Student: The target is a Cupin 2 conserved barrel domain protein from bacteria: MQLQTGNLFSFEGTRGVDERIDMLVTGRHVNVERIVSMGHASPEGFWYDDSRAEWVVLLSGAAALEFEEDSMLHDMSPGDYVLIEPHCRHRVAWTHAEEPTVWLAIYCER

The starting nanobody, numbered sequentially along its chain, is: QLQLVESGGGLVQPGGSLRLSCEASGFTDSIVVTYWYRQAPGKQRELVAFIRISGLTGYADSVKGRFTISRDNAKNTVYLQMNSLRPEDTAIYYCVTMAIIDDVLNDYWGKGTPVTVSS

Modelled complex:
């Protein structure tokens, strides 16, 4: 039996300026990824649109999400989470430019 | 050897459809995300859609409701279904795959597949 362990706040070896994305769990109906962002935002005019539900929590840092159906930004602080229903178009408006923002995202089919 | 092969481009009338394919070979379990970019003559390259290894997909506003990206993991192939095509969609479409090789995140580009939307 191989025990798989880790620390969500351990991400040494971030390379380049792009977001770091790590798959933690890969299953038939559930996927779990950890995302580390620093100053990243979705490209202008670009929206995520997934057929699965997404539950996402901000674990450290700061960010704001934008939802196409809502004209206001949704600020996120550590501990905040959002359940994003399938095909709910959303984007990352901004992430903290000077410290890492760590996200945990869970994608599931319902 | 790492290889990306695009196919499915061509000439189509406005309102028509095309399905682009990007077959990746040599990328065992290292792929993080696959993008479709396009570049029309004299214009900057534009991100059209992506699909992450997690399955998260995203689209540019300009293709909202018309394009759908998907992945067939058994064939290691990413598709871009393009419906309701417009002259503005005319461009060379590039498949771009980012992968971690030897703990380094690298991007790999296909040669591009041209799409022309004209009557």
């Amino acid at each position: 039996m191989q025990l798989q362990t880790g620390n969500l706040f351990s991400f040494e070896g971030t390379r380049g300026v792009d977001e770091r994305i790590d798959m933690l769990v890969t299953g038939r109906h559930v996927n779990v990824e950890r995302i580390v962002s620093m100053g990243h935002a979705s490209p202008e005019g670009f929206w995520y649109d997934d057929s699965r539900a997404e539950w996402v929590v901000l674990l450290s840092g700061a960010a704001a999400l934008e939802f196409e159906e809502d004209s206001m930004l949704h600020d996120m602080s550590p501990g905040d989470y959002v359940l994003i229903e399938p095909h709910c178009r959303h984007r990352v408006a901004w992430t903290h430019a000077e410290e890492p923002t760590v996200w945990l995202a869970i994608y599931c089919e319902r | 050897q790492l290889q990306l092969v695009e196919s499915g481009g061509g000439l189509v009338q406005p309102g028509g459809s095309l399905r682009l394919s990007c077959e990746a070979s040599g990328f065992t379990d290292s792929i993080v995300v696959t993008y479709w970019y396009r570049q029309a003559p004299g214009k900057q390259r534009e991100l059209v859609a992506f699909i992450r290894i997690s399955g998260l997909t995203g689209y540019a506003d300009s293709v909202k409701g018309r394009f759908t990206i998907s992945r067939d993991n058994a064939k290691n192939t990413v598709y871009l279904q393009m419906n309701s095509l417009r002259p503005e969609d005319t461009a060379i479409y590039y498949c771009v795959t980012m992968a971690i090789i030897d703990d380094v995140l690298n991007d790999y580009w296909g040669k591009g597949t041209p799409v022309t939307v004209s009557s």

Tutor: All structures and binding outcomes here are a model's predictions, with nothing measured in an assay.

Student: What happens with L56->R in the binder's CDR2 and L105->N in CDR3?

Tutor: The variant is predicted to bind more weakly, so the starting design remains our reference. R56 keeps leucine's packing against target Y48, D50 and Y107, adding a salt bridge to E54 and a hydrogen bond to H90. Position 105 only grazes the target either way. Burying a charge may cost more than those bonds repay, but neither substitution is isolated.

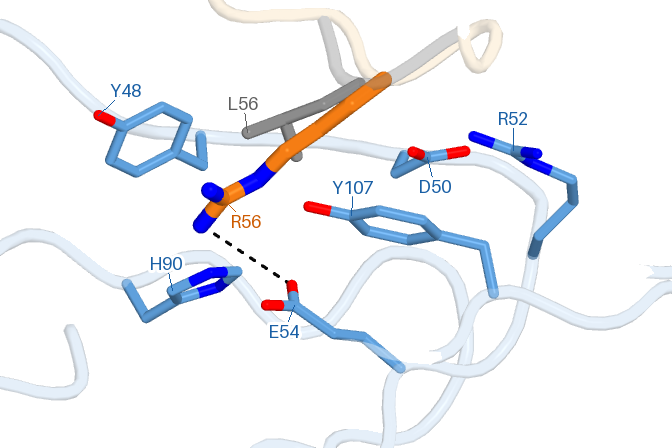
L56->R is shown near target Y48, E54 and H90, with the old side chain gray, the new one orange and target residues blue. These views use one predicted model apiece and draw its polar contacts as dashes; the text follows the consensus of the predictions, so the two can differ.

Student: What about G55->Y with G58->L?

Tutor: The calculation strongly disfavors them and finds no reliable binding arrangement. Binder G55 lies lightly against target D50 and R52, and G58 against target F46 through D49. Bulky side chains may crowd these spots or restrict the backbone.

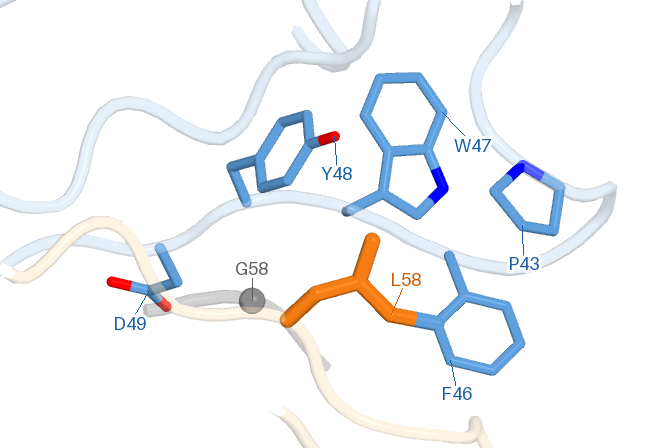
G58->L appears beside target F46, W47, Y48 and D49.

Student: And G58->A alone?

Tutor: It is expected to hurt. The added methyl meets target F46 and Y48, and binder A60 also gains contact with F46. These gains don't explain the loss, though glycine may permit a closer backbone fit.

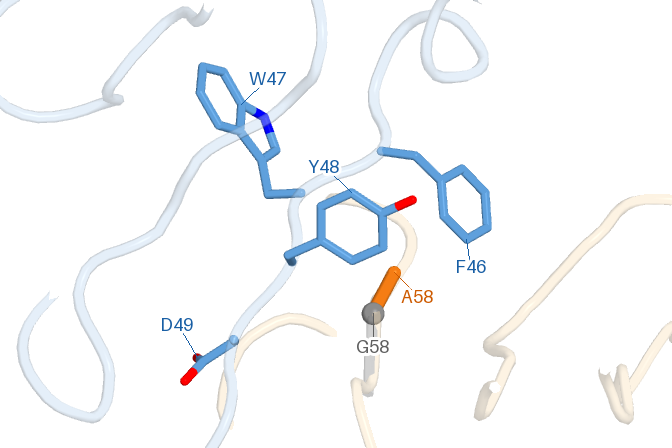
G58->A is shown with target F46 and Y48.

Student: How does L56->S with T57->A fare?

Tutor: It is predicted to impair binding severely, leaving the binder's placement uncertain. Serine offers little of the nonpolar surface that L56 sets against target Y48 and Y107. Alanine lacks the hydroxyl through which T57 bonds to target D49's backbone. Either loss could matter.

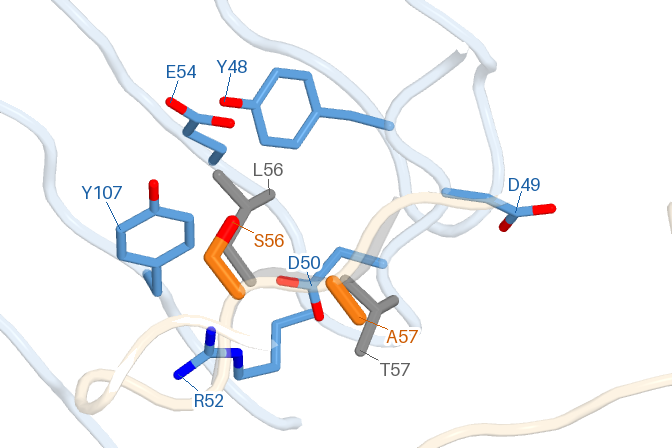
L56->S and T57->A are drawn with target Y48, D49, D50 and Y107.

Student: What does Y59->W do?

Tutor: It is predicted to be very damaging. Binder Y59 makes a backbone-to-backbone hydrogen bond with target W47, whereas the variant has no dependable docking position. Tryptophan has the same backbone atoms, so its larger ring system may disturb their alignment.

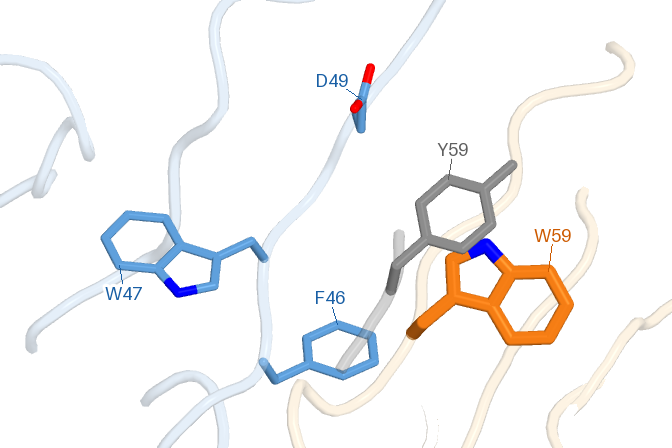
Y59->W appears near target F46, W47 and D49.

Student: Suppose L56->I comes with Y59->R?

Tutor: Predicted binding is much weaker, with no trustworthy complex to inspect. Isoleucine branches nearer the backbone and might fit differently against target Y48 and Y107, while arginine puts a flexible, charged chain beside target W47. Their effects can't be separated.

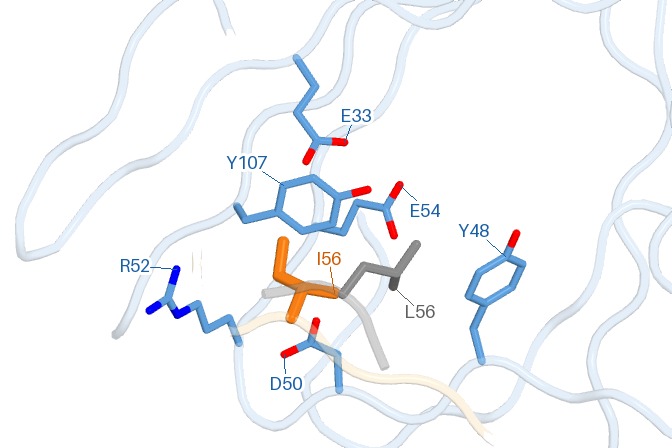
L56->I is shown among target Y48, D50 and Y107.

Student: And Y59->E?

Tutor: This is strongly disfavored too, and the model cannot settle where the binder sits. Although position 59 bonds to target W47 through its backbone, its side chain seems to matter, perhaps by supporting the local shape.

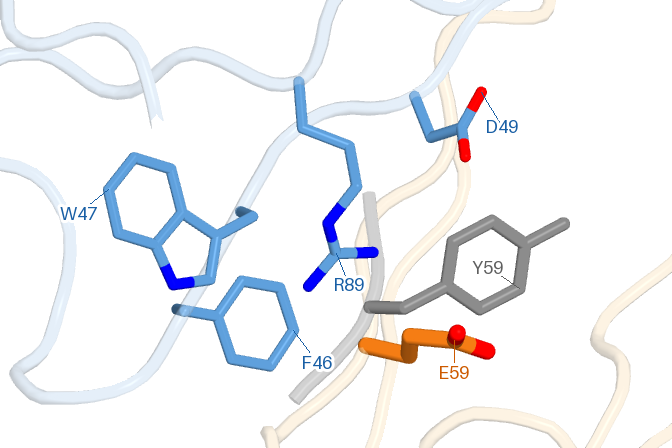
Y59->E is drawn with target W47, D49 and R89.

Student: What about I100->Q in CDR3?

Tutor: It is predicted to bind much more tightly and becomes the reference. Isoleucine has no consistent target contact, while glutamine brushes target R20, I21 and D22, and binder D103 gains a salt bridge to R20. A polar amide may suit this largely charged stretch and help the loop settle, though its own light contacts hardly explain so large a gain.

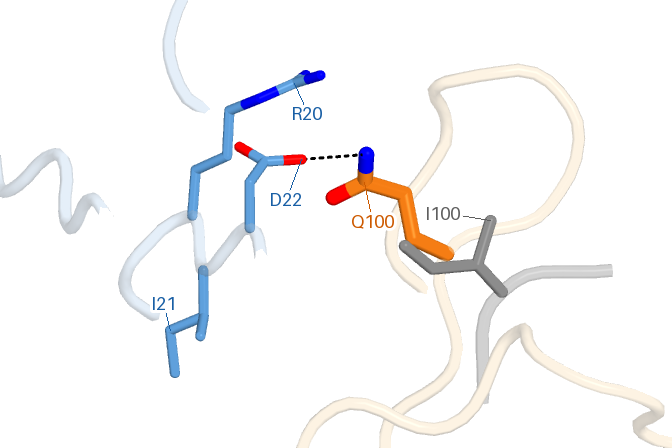
I100->Q appears beside target R20, I21 and D22.

Student: How does L56->A compare with that reference?

Tutor: The calculation disfavors it. Alanine still touches target Y107 but loses Y48 and D50. Gains elsewhere, including a hydrogen bond from binder R52 to target Y48, apparently don't replace leucine's reach across all three residues.

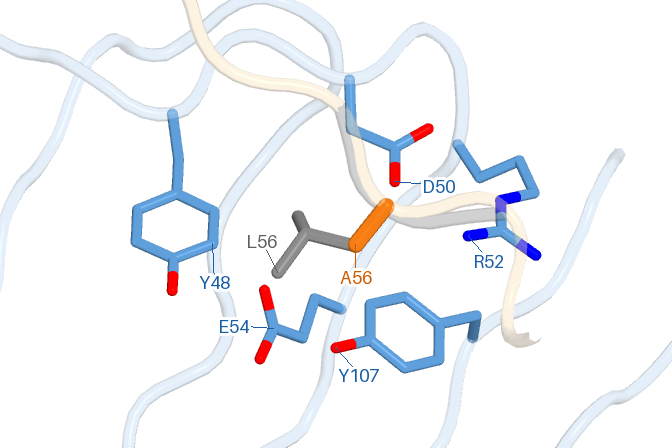
L56->A is shown with target Y48, D50 and Y107.

Student: What of V33->A in CDR1 with L105->D?

Tutor: The pair is predicted to be advantageous, and both enter the reference. Binder position 33 has no lasting target contact before or after, while 105 shifts its packing from target D18 to V17. That shift doesn't clearly explain the gain, and neither substitution can take sole credit.

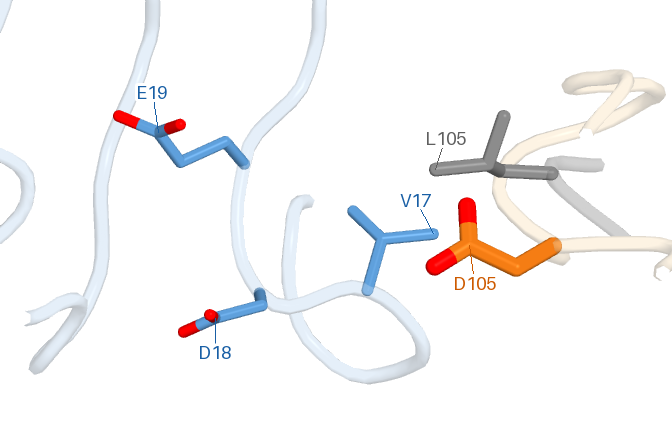
L105->D is drawn near target V17, D18 and E19.

Student: And Q100->Y?

Tutor: It is predicted to be tolerated, without a gain, so glutamine stays. In the current reference, Q100 hydrogen-bonds to target I21's backbone. Tyrosine keeps that bond and rests against target R20, while binder D105 loses contact with target V17. The shared bond may explain why either serves.

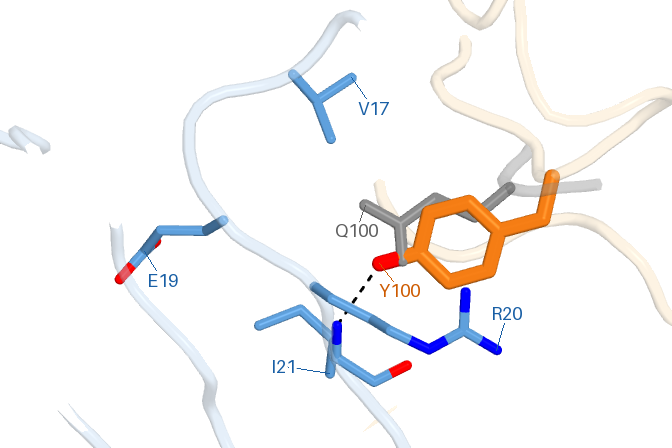
Q100->Y appears with target R20 and I21.

Student: What happens with the binder's R52->K?

Tutor: It is predicted to impair binding. Lysine retains the packing against target I21 and the salt bridge to E33, but loses arginine's salt bridge to E19 and hydrogen bond to Y107. Arginine's broad guanidinium group probably engages more partners than a single amine can.

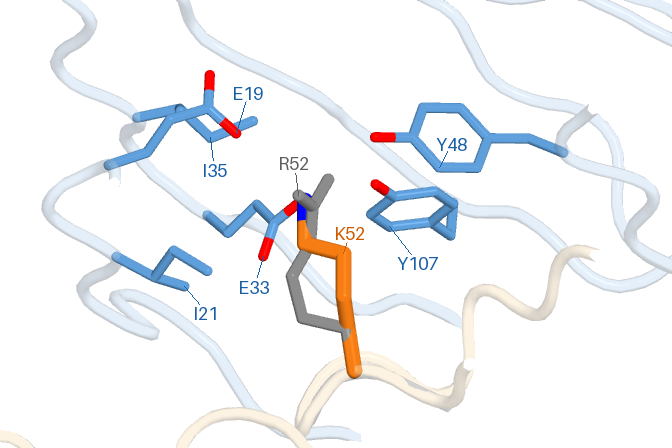
Binder R52->K is shown among target E19, I21, E33 and Y107.

Student: How about M98->R with D105->S?

Tutor: Together they are expected to help, and both are carried forward. Where methionine makes no regular contact, R98 lies against target V17 and forms a salt bridge with D18. S105 keeps contact with V17 and adds a backbone-to-backbone hydrogen bond with target R15. Binder D102 also gains a backbone hydrogen bond to target R20. Adding a positive charge and removing a negative one plausibly suits the acidic target D18 and E19, though the individual contributions are unknown.

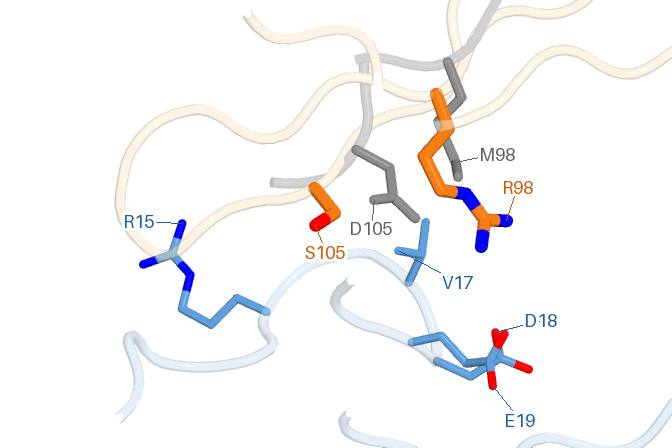
M98->R and D105->S are drawn with target R15, V17, D18 and E19.

Student: What does Y59->V with D103->E give?

Tutor: Binding is predicted to weaken. V59 keeps the backbone bond to target W47. E103 still touches target E12, but brings a like charge close to it and loses aspartate's contact with target G13 and backbone bond to R15. From this variant alone, either substitution could be responsible.

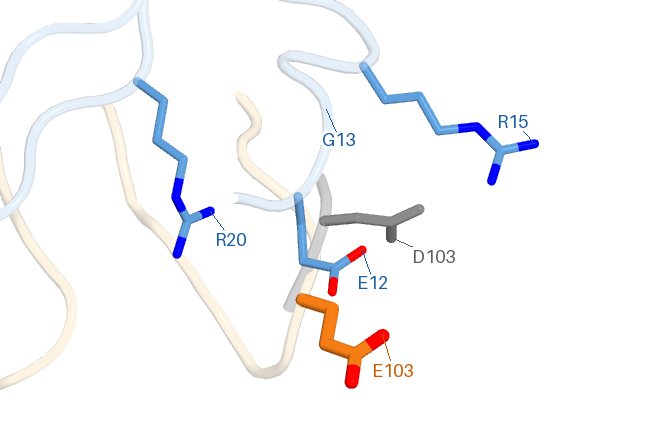
D103->E appears near target E12, G13 and R15.

Student: And V104->M?

Tutor: Predicted binding is essentially unchanged, so valine stays. Methionine lies against target R15, which valine only skims, and binder S105 gains a backbone bond with target V17. The extra contacts bring no evident advantage.

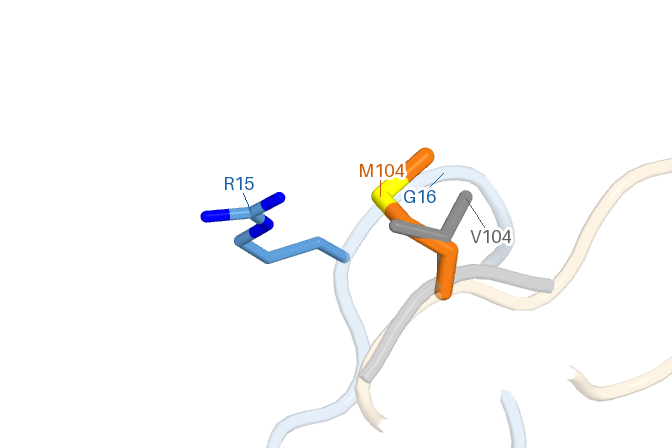
V104->M is shown beside target R15 and G16.

Student: What about Y59->F with D103->P?

Tutor: The calculation finds the pair neutral, and the reference stands. F59 preserves the backbone bond to target W47, suggesting that tyrosine's hydroxyl is dispensable. Proline loses the backbone bond to target R15 and only grazes E12 and R15. Meanwhile, binder D102 trades its backbone bond to target R20 for a salt bridge.

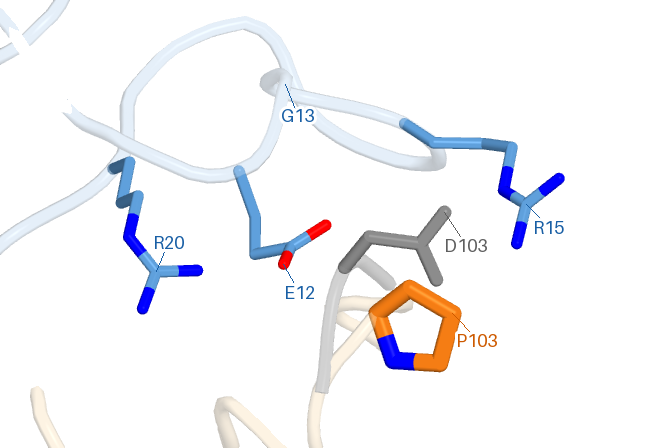
D103->P is drawn with target E12, R15 and R20.

Student: What does D103->E do by itself?

Tutor: It is predicted to be tolerated, and is not adopted. Glutamate keeps contact with target E12, loses G13, and replaces the backbone bond to R15 with a salt bridge. This points to Y59->V as the likelier cause of the earlier pair's loss.

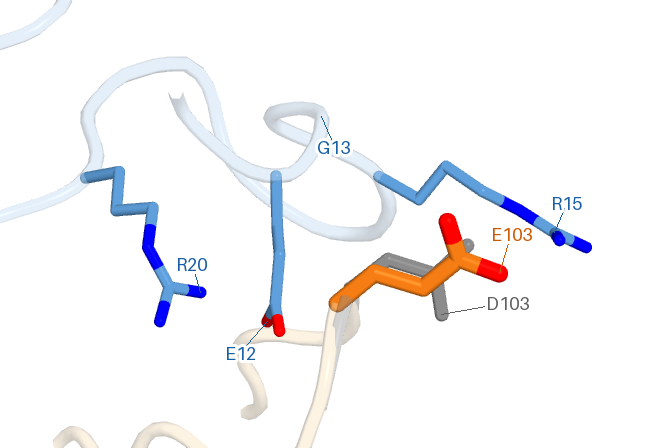
D103->E is shown with target E12, G13, R15 and R20.

Student: And D103->T?

Tutor: It is expected neither to help nor to hurt, so aspartate remains. Threonine touches target E12 but gives up the G13 contact and R15 backbone bond, which suggests these contribute little.

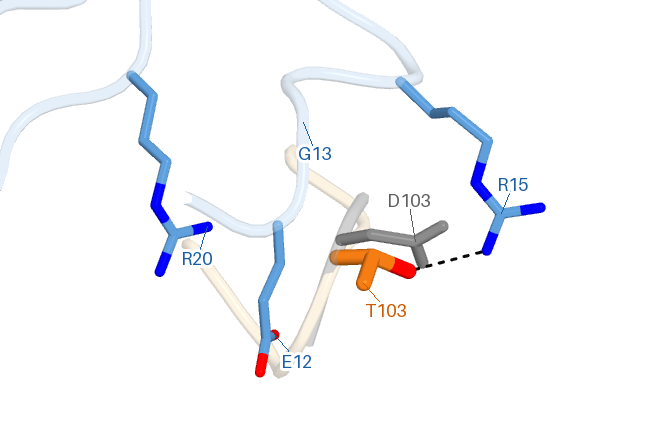
D103->T appears beside target E12, G13 and R15.

Student: How does F50->W in CDR2 fare?

Tutor: It is predicted to bind more weakly. Both rings sit against target F46 and Y48, so the contacts don't explain the difference. The larger indole may fit that surface less comfortably.

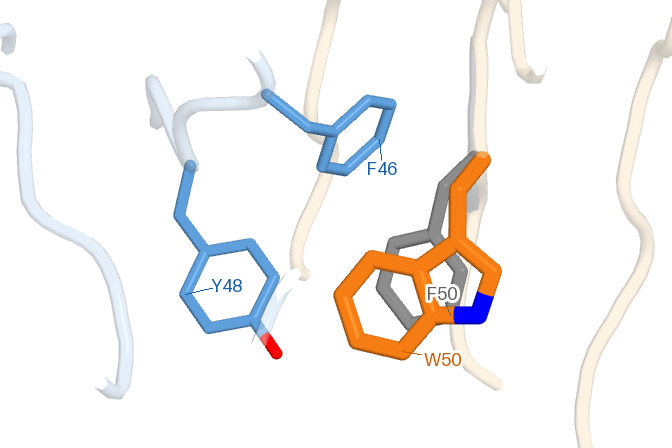
F50->W is drawn with target F46 and Y48.

Student: Which design comes out best, and what does this target want from a binder?

Tutor: The best carries V33->A, M98->R, I100->Q and L105->S, and is predicted to bind much more tightly than the start, with a confidently modelled interface: QLQLVESGGGLVQPGGSLRLSCEASGFTDSIVATYWYRQAPGKQRELVAFIRISGLTGYADSVKGRFTISRDNAKNTVYLQMNSLRPEDTAIYYCVTRAQIDDVSNDYWGKGTPVTVSS

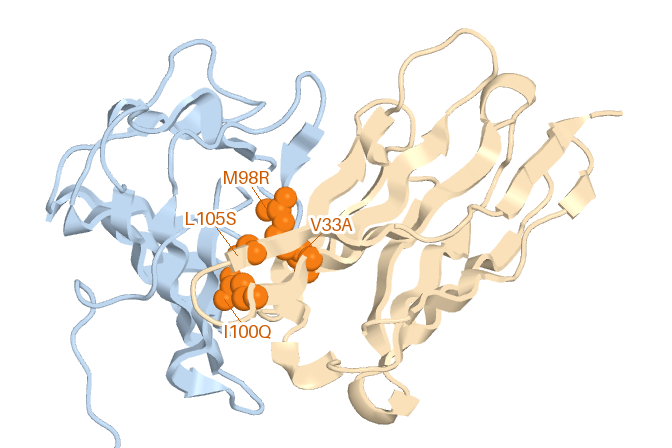
The whole complex shows the target in pale blue, the binder in pale orange and the changed side chains as orange spheres.

The predictions favor preserving the binder's CDR2. F50 and L56 supply nonpolar surface against the target's aromatic patch of F46, Y48 and Y107, and arginine at 52 pairs with target E33. Binder T57 and Y59 bond to the backbone of target D49 and W47, apparently best with glycine at 58 and tyrosine or phenylalanine at 59. Framework D61 and K64 form salt bridges with target R89 and E68, though no variant tests them.

The predicted gains all involve CDR3, along the target stretch from R15 to I21. The calculation favors a hydrogen-bonding side chain at binder position 100, either glutamine or tyrosine, and arginine at 98 near target D18 together with serine at 105. Binder positions 103 and 104 appear permissive.

The predictions argue against adding bulk at 50 or 58, shortening L56, putting lysine at 52, or replacing the six-membered aromatic ring at 59. At 56 and 58, variants with extra contacts still lose predicted binding, so fit seems to matter more there than added contact.